Student: A phenylalanine on a strand sits in this site on bacterial dUTP diphosphatase. How does the nanobody meet it?

The target sequence is: MPSLRVNIKKLHPDAKAPFYATPGSAGCDFYSIEDVTLAPEETKKIRTGIAIEIPTGYFTKLEGRSGLSARGLLLTGGVIDADYRGEVHIVLHNSTKMPFFIEKGDRIAQGVLMPILQANFHEVDKLSETQRGAGGFQSTGIK

The starting nanobody, numbered sequentially rather than by an antibody scheme, is: EVQLVESGGGVVQPGGSLRLSCVASRISVSRYHMAWYRQTPGNQRDWLATILKSGKLKYADSVKGRFTVSRDNAKNTVYLQMNSLRPEDTALYYCRDDTNDYWGQGTLVTVSS

Modelled complex:
Amino acid sequence: MPSLRVNIKKLHPDAKAPFYATPGSAGCDFYSIEDVTLAPEETKKIRTGIAIEIPTGYFTKLEGRSGLSARGLLLTGGVIDADYRGEVHIVLHNSTKMPFFIEKGDRIAQGVLMPILQANFHEVDKLSETQRGAGGFQSTGIK
Amino acid sequence: EVQLVESGGGVVQPGGSLRLSCVASRISVSRYHMAWYRQTPGNQRDWLATILKSGKLKYADSVKGRFTVSRDNAKNTVYLQMNSLRPEDTALYYCRDDTNDYWGQGTLVTVSS
Repeated sequence: MPSLRVNIKKLHPDAKAPFYATPGSAGCDFYSIEDVTLAPEETKKIRTGIAIEIPTGYFTKLEGRSGLSARGLLLTGGVIDADYRGEVHIVLHNSTKMPFFIEKGDRIAQGVLMPILQANFHEVDKLSETQRGAGGFQSTGIK
Repeated sequence: EVQLVESGGGVVQPGGSLRLSCVASRISVSRYHMAWYRQTPGNQRDWLATILKSGKLKYADSVKGRFTVSRDNAKNTVYLQMNSLRPEDTALYYCRDDTNDYWGQGTLVTVSS
């Protein structure tokens, strides 16, 4: 099973290291160190109490947990760059008409460790032609 | 494999009381946020009460002071004590593991004279 060393610093005694629930998990779970109530339509930034040291050439993409997302608790934002040394925060939005309750120790997000490539942009006057051309967002009006 | 089985529903007069039970299998009711919901025909499910894994209790305004959620960890059971029942409390009542999104089958409560 391929793995990559990622150093972690706990910034709070209640912090938990991220955890891969199964051998096949693409993402590791991140835990809250706070008790939080999200009212309907509320967005909150939630502390994890950890900082992580991602090796150069990689980043962590934060993703919602499918069970929370299906219930209307949505993750917003979420790129952790390799040079970021601050506390990881999870931003969640309650899109429902009911309160959502989070307690310390709840799994509130997942992180997927991914390689990166940075583009080297070259400005040109013309792009190559393709069958799709500029048709990405057009509605056909047929179905 | 996870099952939540509600029981204790029935017909009761206005002002009466009922206690609903939700027996869980394959999960521990103490490890997760456990909740009660109700539904009338043609409407969405309404949240009523939650017992958090810590034991803290949360209630919707519509039932605060009349309903009490509790659990018995030894029996792996969550309860909803419903007092001062009104005709508008007539509904199908559901137990839910709010953490893992498992639902029971529901138990019917009818409040009528």

Tutor: Every structure and effect here is a prediction, with no binding measurements behind it. That ring, target Phe101, lies against binder Trp47, Leu52 and Lys58. The target's acidic Glu103 and Asp106 face binding loops CDR1 and CDR2, while its helical Arg71 faces CDR3. Each variant mutates the parent sequence, meaning the best binder so far; the contact partners belong to the target.

Student: His33 in CDR1 touches Glu103 and hydrogen-bonds to Asp106, while Asp101 in CDR3 rests against Arg71. What do His33Arg and Asp101Trp do?

Tutor: Predicted affinity hardly changes, so the parent sequence stays. Arg33 forms salt bridges with both acids and Trp101 still meets Arg71. Burying charges may cost as much as pairing them returns.

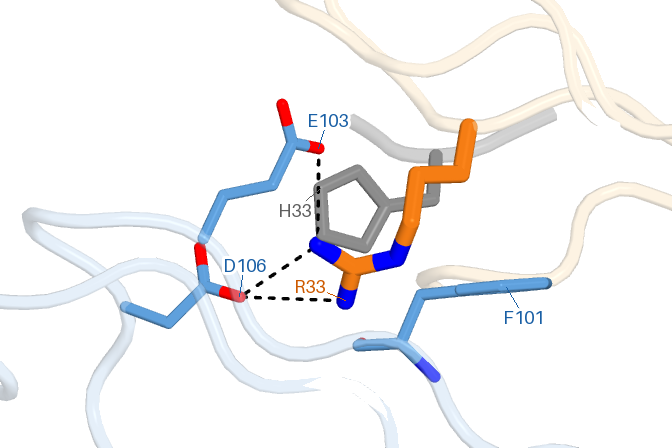
His33Arg is shown with target Phe101, Glu103 and Asp106, with the old side chain gray, the new one orange and target residues blue. Throughout, dashed lines are the polar contacts of just the one model drawn; the text follows the consensus of the predictions, so the two can differ.

Student: Asp98 in CDR3 makes a backbone hydrogen bond with Arg71. What about His33Leu with Asp98Ser?

Tutor: That brings a large predicted loss. Ser98 keeps the backbone bond, but Leu33 leaves the acids for Phe101, and binder Trp47 loses target Met98. Removing a hydrogen-bonding side chain at 33 may contribute.

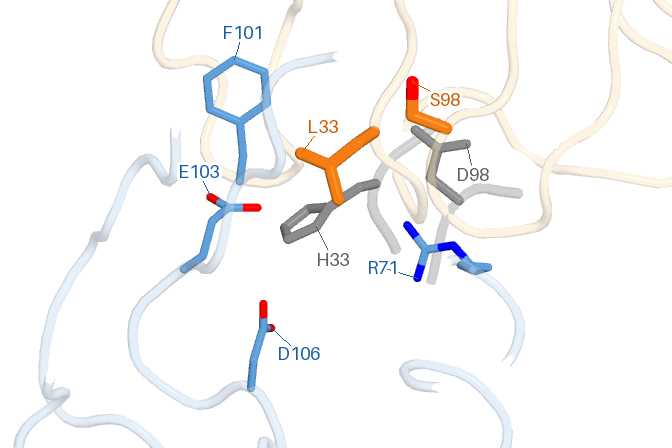
His33Leu and Asp98Ser appear with target Arg71, Phe101, Glu103 and Asp106.

Student: And His33Gln with Asp98Val, at those same positions?

Tutor: Predicted affinity increases, and this becomes the parent sequence. Gln33 lies against Phe101 and hydrogen-bonds to its backbone, while Val98 keeps the bond with Arg71. Binder Arg96 no longer holds its positive charge close to Arg71. Either mutation could be responsible.

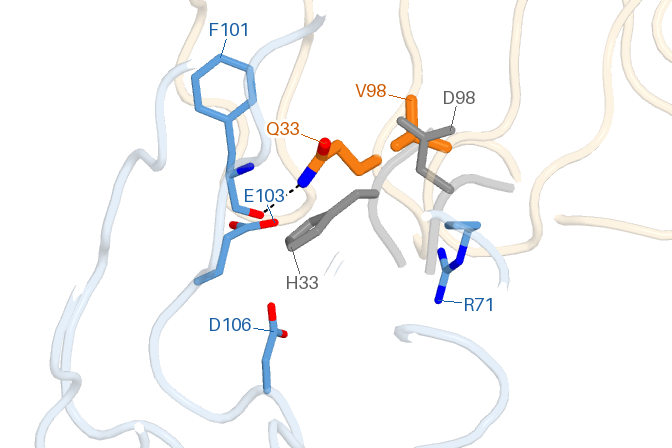
His33Gln and Asp98Val appear with target Arg71, Phe101, Glu103 and Asp106.

Student: In CDR2, Lys53 pairs with Asp106, and both it and Ser54 make backbone bonds with Glu103. How do Lys53Arg and Ser54Asp fare?

Tutor: They are predicted to be harmless but aren't kept. Arg53 pairs with both acids, whereas Asp54 sits near the like charges of target Asp35 and Glu103. Attraction and repulsion may cancel.

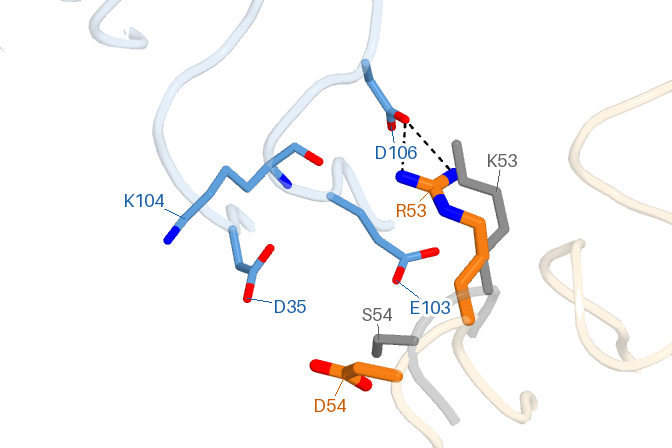
Lys53Arg and Ser54Asp appear with target Asp35, Glu103, Lys104 and Asp106.

Student: Suppose Lys53Arg comes with Gln33His, replacing the glutamine bonded to Phe101?

Tutor: This variant is predicted to bind more weakly. Arg53 again reaches both acids, but His33 trades the Phe101 bond for one to Asp106, and binder Arg96 is back near Arg71. Those shifts may outweigh the added salt bridge.

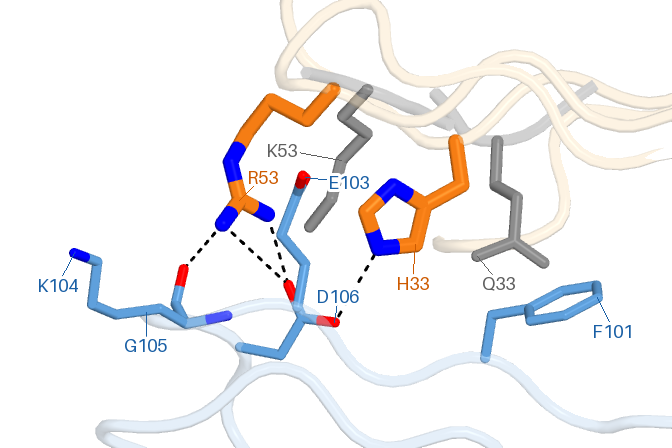
Lys53Arg and Gln33His appear with target Phe101, Glu103 and Asp106.

Student: Thr99 in CDR3 has a backbone bond with Arg71, as Ser54 does with Glu103. What of Ser54Tyr with Thr99Ile?

Tutor: The calculation strongly disfavors them. Ile99 retains its bond, though neighboring Val98 loses its own. Tyr54 gives up its bond and only grazes Glu103 and Lys104, suggesting that a bulky ring fits poorly here.

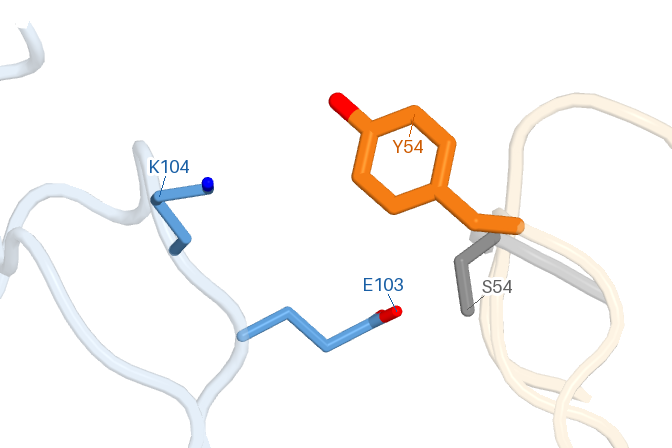
Ser54Tyr is shown with target Glu103 and Lys104.

Student: Thr50 in CDR2 lies against Phe101. What if Thr50Arg accompanies Ser54Tyr?

Tutor: The predicted loss is large, and the binder cannot be placed reliably, so its contacts are unknown. Arginine might crowd Phe101, but the tyrosine could also be to blame.

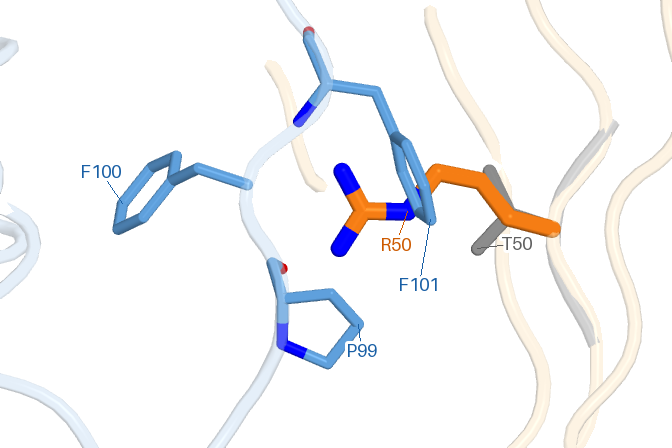
Thr50Arg is overlaid on the parent sequence's pose, with target Pro99, Phe100 and Phe101.

Student: Leu52 in CDR2 touches Phe101 and Glu103. How about Leu52Val, plus Thr99Ala beside Arg71?

Tutor: Predicted affinity decreases. Val52 keeps both partners, and Ala99 touches Arg71 without the backbone bond. Binder Lys53 and Asp101 lose packing contacts, so the shorter side chains may loosen the fit.

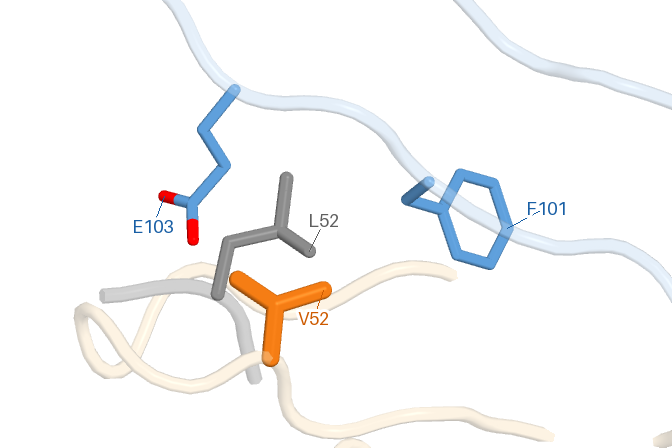
Leu52Val is shown with target Phe101 and Glu103.

Student: What happens with Gln33Trp and Thr99Asp, replacing residues bonded to Phe101 and Arg71 respectively?

Tutor: The pair is predicted to be harmful. Asp99 gains a salt bridge with Arg71, and Trp33 lies against Phe100 and Phe101, but both original hydrogen bonds disappear. The new contacts apparently don't compensate.

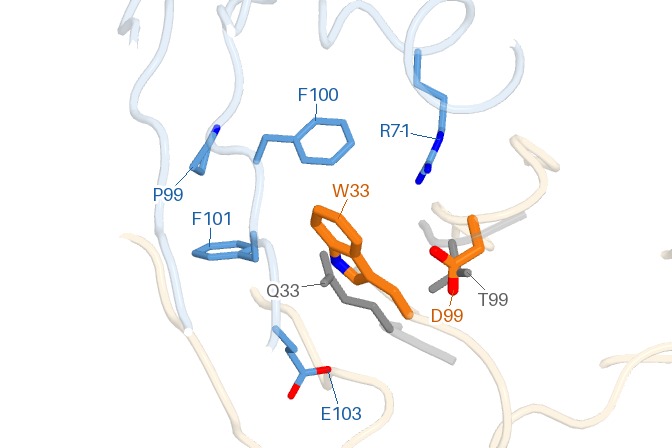
Gln33Trp and Thr99Asp appear with target Arg71, Phe100 and Phe101.

Student: Ser54 and Val98 make backbone bonds with Glu103 and Arg71. Do Ser54Ala and Val98Ile matter?

Tutor: The prediction is about level, and the parent sequence stands. Both bonds survive, which suggests that the serine hydroxyl is dispensable and that position 98 has room for a slightly larger side chain.

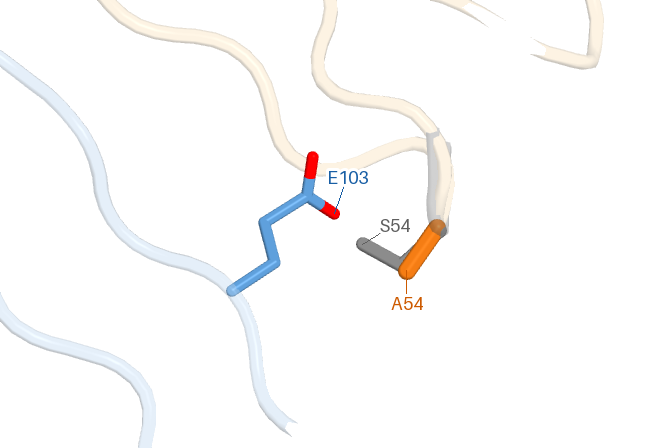
Ser54Ala is shown with target Glu103.

Student: Lys58 in CDR2 rests on Phe101, and Arg96 in CDR3 just brushes Arg71. What about Lys58Leu with Arg96Asp?

Tutor: Predicted affinity decreases sharply. Yet Leu58 still meets Phe101, and Asp96 forms a salt bridge with Arg71. Nearby contacts rearrange, with binder Trp103 replacing binder Asp101 against Arg71, but they don't clearly explain such a loss.

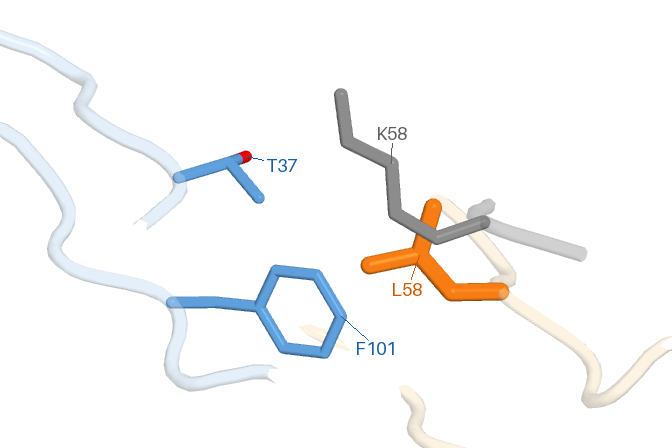
Lys58Leu is shown with target Thr37 and Phe101.

Student: And Lys53Arg, at the Asp106 salt bridge, with Asp101Ser, at the Arg71 contact?

Tutor: There is no clear predicted gain or loss, so neither is carried forward. Arg53 engages both acids while Ser101 almost loses Arg71, possibly an even trade.

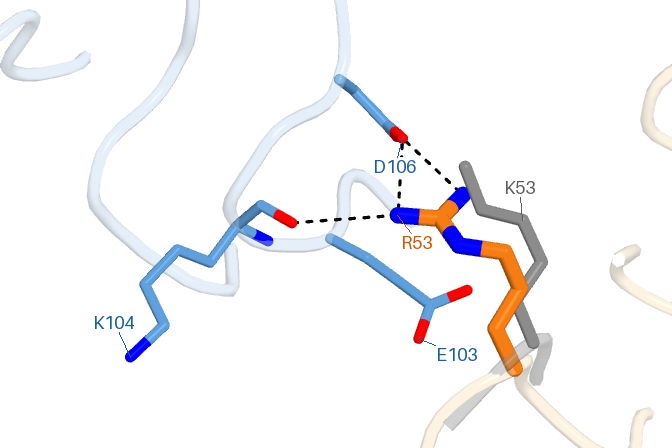
Lys53Arg is shown with target Glu103, Lys104 and Asp106.

Student: Leu52 and Lys58 both touch Phe101. How do Leu52Met and Lys58Leu compare?

Tutor: They are disfavored by the calculation. Both keep their partners, so the contacts offer no explanation. Lysine's long, flexible carbon chain may already cover the ring well, or methionine may fit less snugly than leucine.

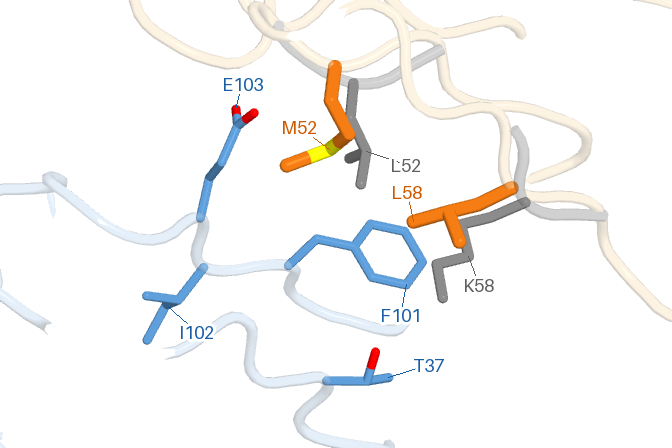
Leu52Met and Lys58Leu appear with target Thr37, Phe101 and Glu103.

Student: Arg96 skims Arg71, and Thr99 bonds with it. What do Arg96Lys and Thr99Asp do?

Tutor: Predicted affinity holds steady, leaving the parent sequence in place. Lys96 has no lasting contact, and Asp99 scarcely reaches Arg71, so its earlier salt bridge seems to depend on context.

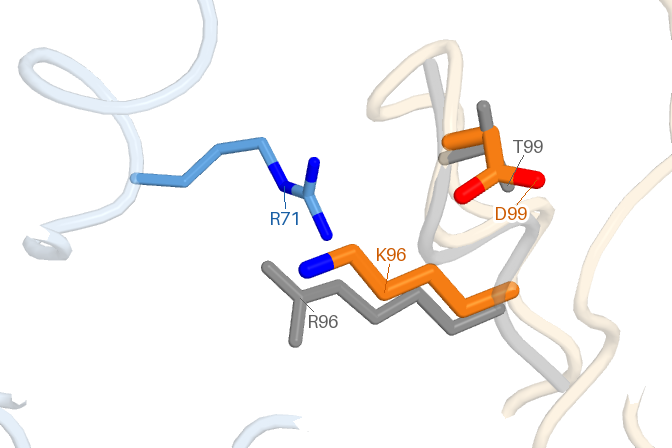
Arg96Lys and Thr99Asp appear with target Arg71.

Student: What about combining Lys53Arg and Thr99Asp, where the old residues bond with the acidic loop and Arg71?

Tutor: This variant is predicted to bind more tightly and becomes the parent sequence. Arg53 bridges Glu103 and Asp106, while Asp99 only brushes Arg71. Binder Gln33 gains a hydrogen bond to Glu103, and framework Gln44 gains one to target Lys97. Neither mutation brings a gain in its other pairings, so the benefit may depend on the combination.

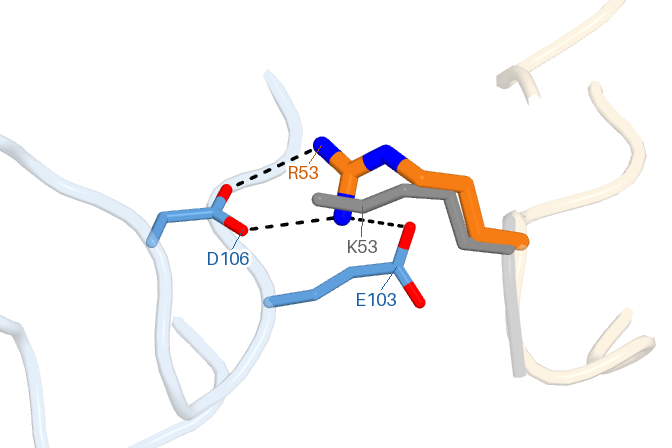
Lys53Arg is shown with target Glu103 and Asp106.

Student: Leu52 still spans Phe101 and Glu103, and Ser54 keeps its backbone bond. What follows from Leu52Ile with Ser54Gly?

Tutor: A large predicted loss follows, although those contacts persist. Isoleucine branches nearer the backbone and glycine makes loops more flexible, so shape or mobility could matter, but that is inference.

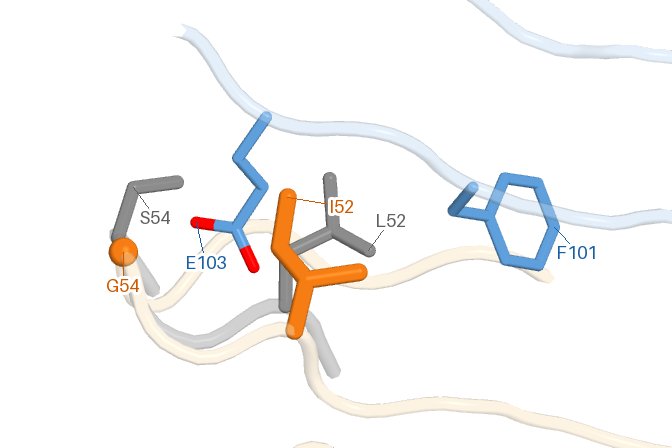
Leu52Ile and Ser54Gly appear with target Phe101 and Glu103.

Student: And Leu52Phe at that spot, with Arg53Lys replacing the arginine that bridges both acids?

Tutor: The variant is predicted to bind far more weakly. Phe52 keeps its partners, but Lys53 hardly reaches the acids, and binder Gln33 and Gln44 lose their hydrogen bonds. Since lysine pairs with Asp106 in earlier designs, the larger ring may be displacing its neighbors.

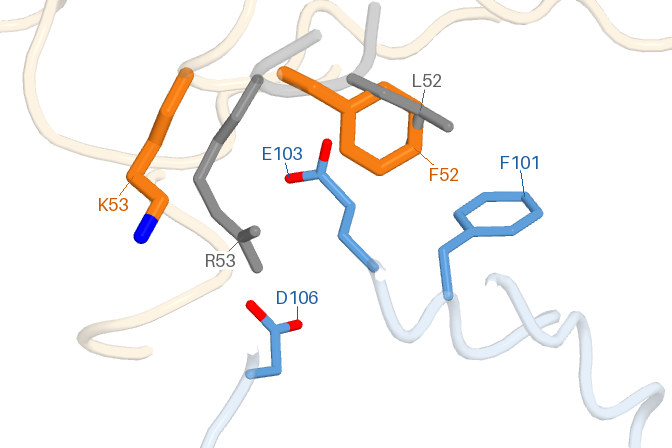
Leu52Phe and Arg53Lys appear with target Phe101, Glu103 and Asp106.

Student: Gln33 bonds to Phe101 and Glu103, while Asp99 grazes Arg71. How do Gln33Tyr and Asp99Thr fare?

Tutor: Together they are predicted to be harmful. Tyr33 bonds to Asp106 and the Glu103 backbone, but the Phe101 bond goes, and binder Arg53 loses its salt bridge with Glu103. Thr99 remains marginal. Tyrosine may compete with arginine for the acidic loop.

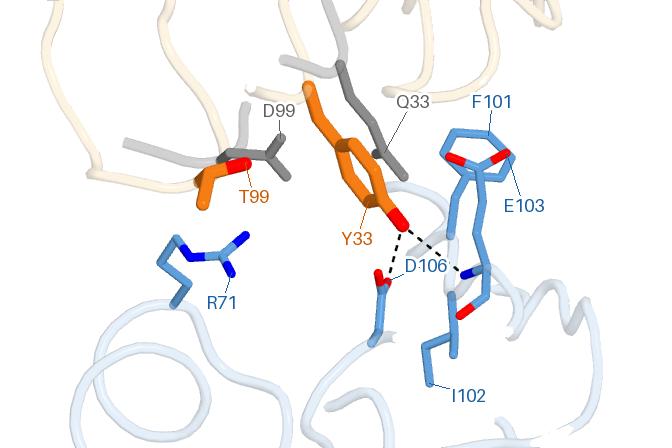
Gln33Tyr and Asp99Thr appear with target Arg71, Phe101, Glu103 and Asp106.

Student: Which design comes out best overall?

Tutor: The one carrying His33Gln, Lys53Arg, Asp98Val and Thr99Asp, which shows a large predicted gain over the start and a confidently modelled interface.

Its sequence is: EVQLVESGGGVVQPGGSLRLSCVASRISVSRYQMAWYRQTPGNQRDWLATILRSGKLKYADSVKGRFTVSRDNAKNTVYLQMNSLRPEDTALYYCRDVDNDYWGQGTLVTVSS

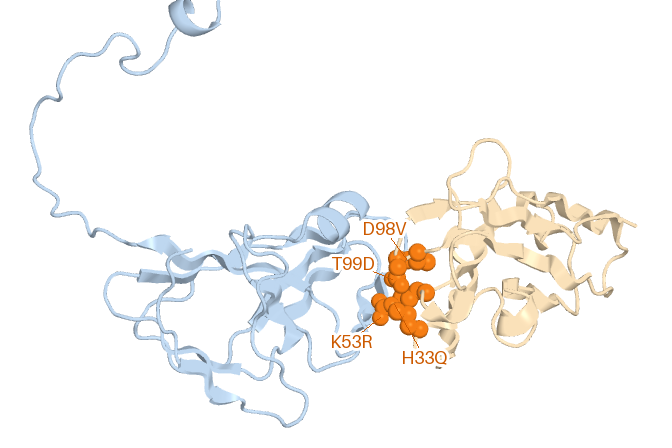
The final complex has the target in pale blue and the binder in pale orange, with side chains that differ from the start as orange spheres.

Student: So what does this target want from a binder?

Tutor: The predictions favor surrounding target Phe101 with binder Trp47, Thr50, Leu52 and Lys58, with framework Tyr37 against target Met98. At binder position 33 they favor glutamine, whose neutral amide can bond to both the Phe101 backbone and Glu103. The acidic loop suits a positive residue at 53, preferably arginine when Asp99 accompanies it, followed by a small serine or alanine at 54. Facing target Arg71, valine or isoleucine at 98 keeps the backbone bond.

Because the mutations come in pairs, individual blame is uncertain. Still, every variant that replaces Leu52, puts leucine at 58 or puts tyrosine at 54 is disfavored, as are those with an aromatic ring in place of Gln33. Leucine at 33, arginine at 50, glycine at 54 and aspartate at 96 each appear in a large predicted loss. An extra salt bridge is no guarantee of a gain: the predictions favor charge pairing that preserves the fit around target Phe101 and Glu103.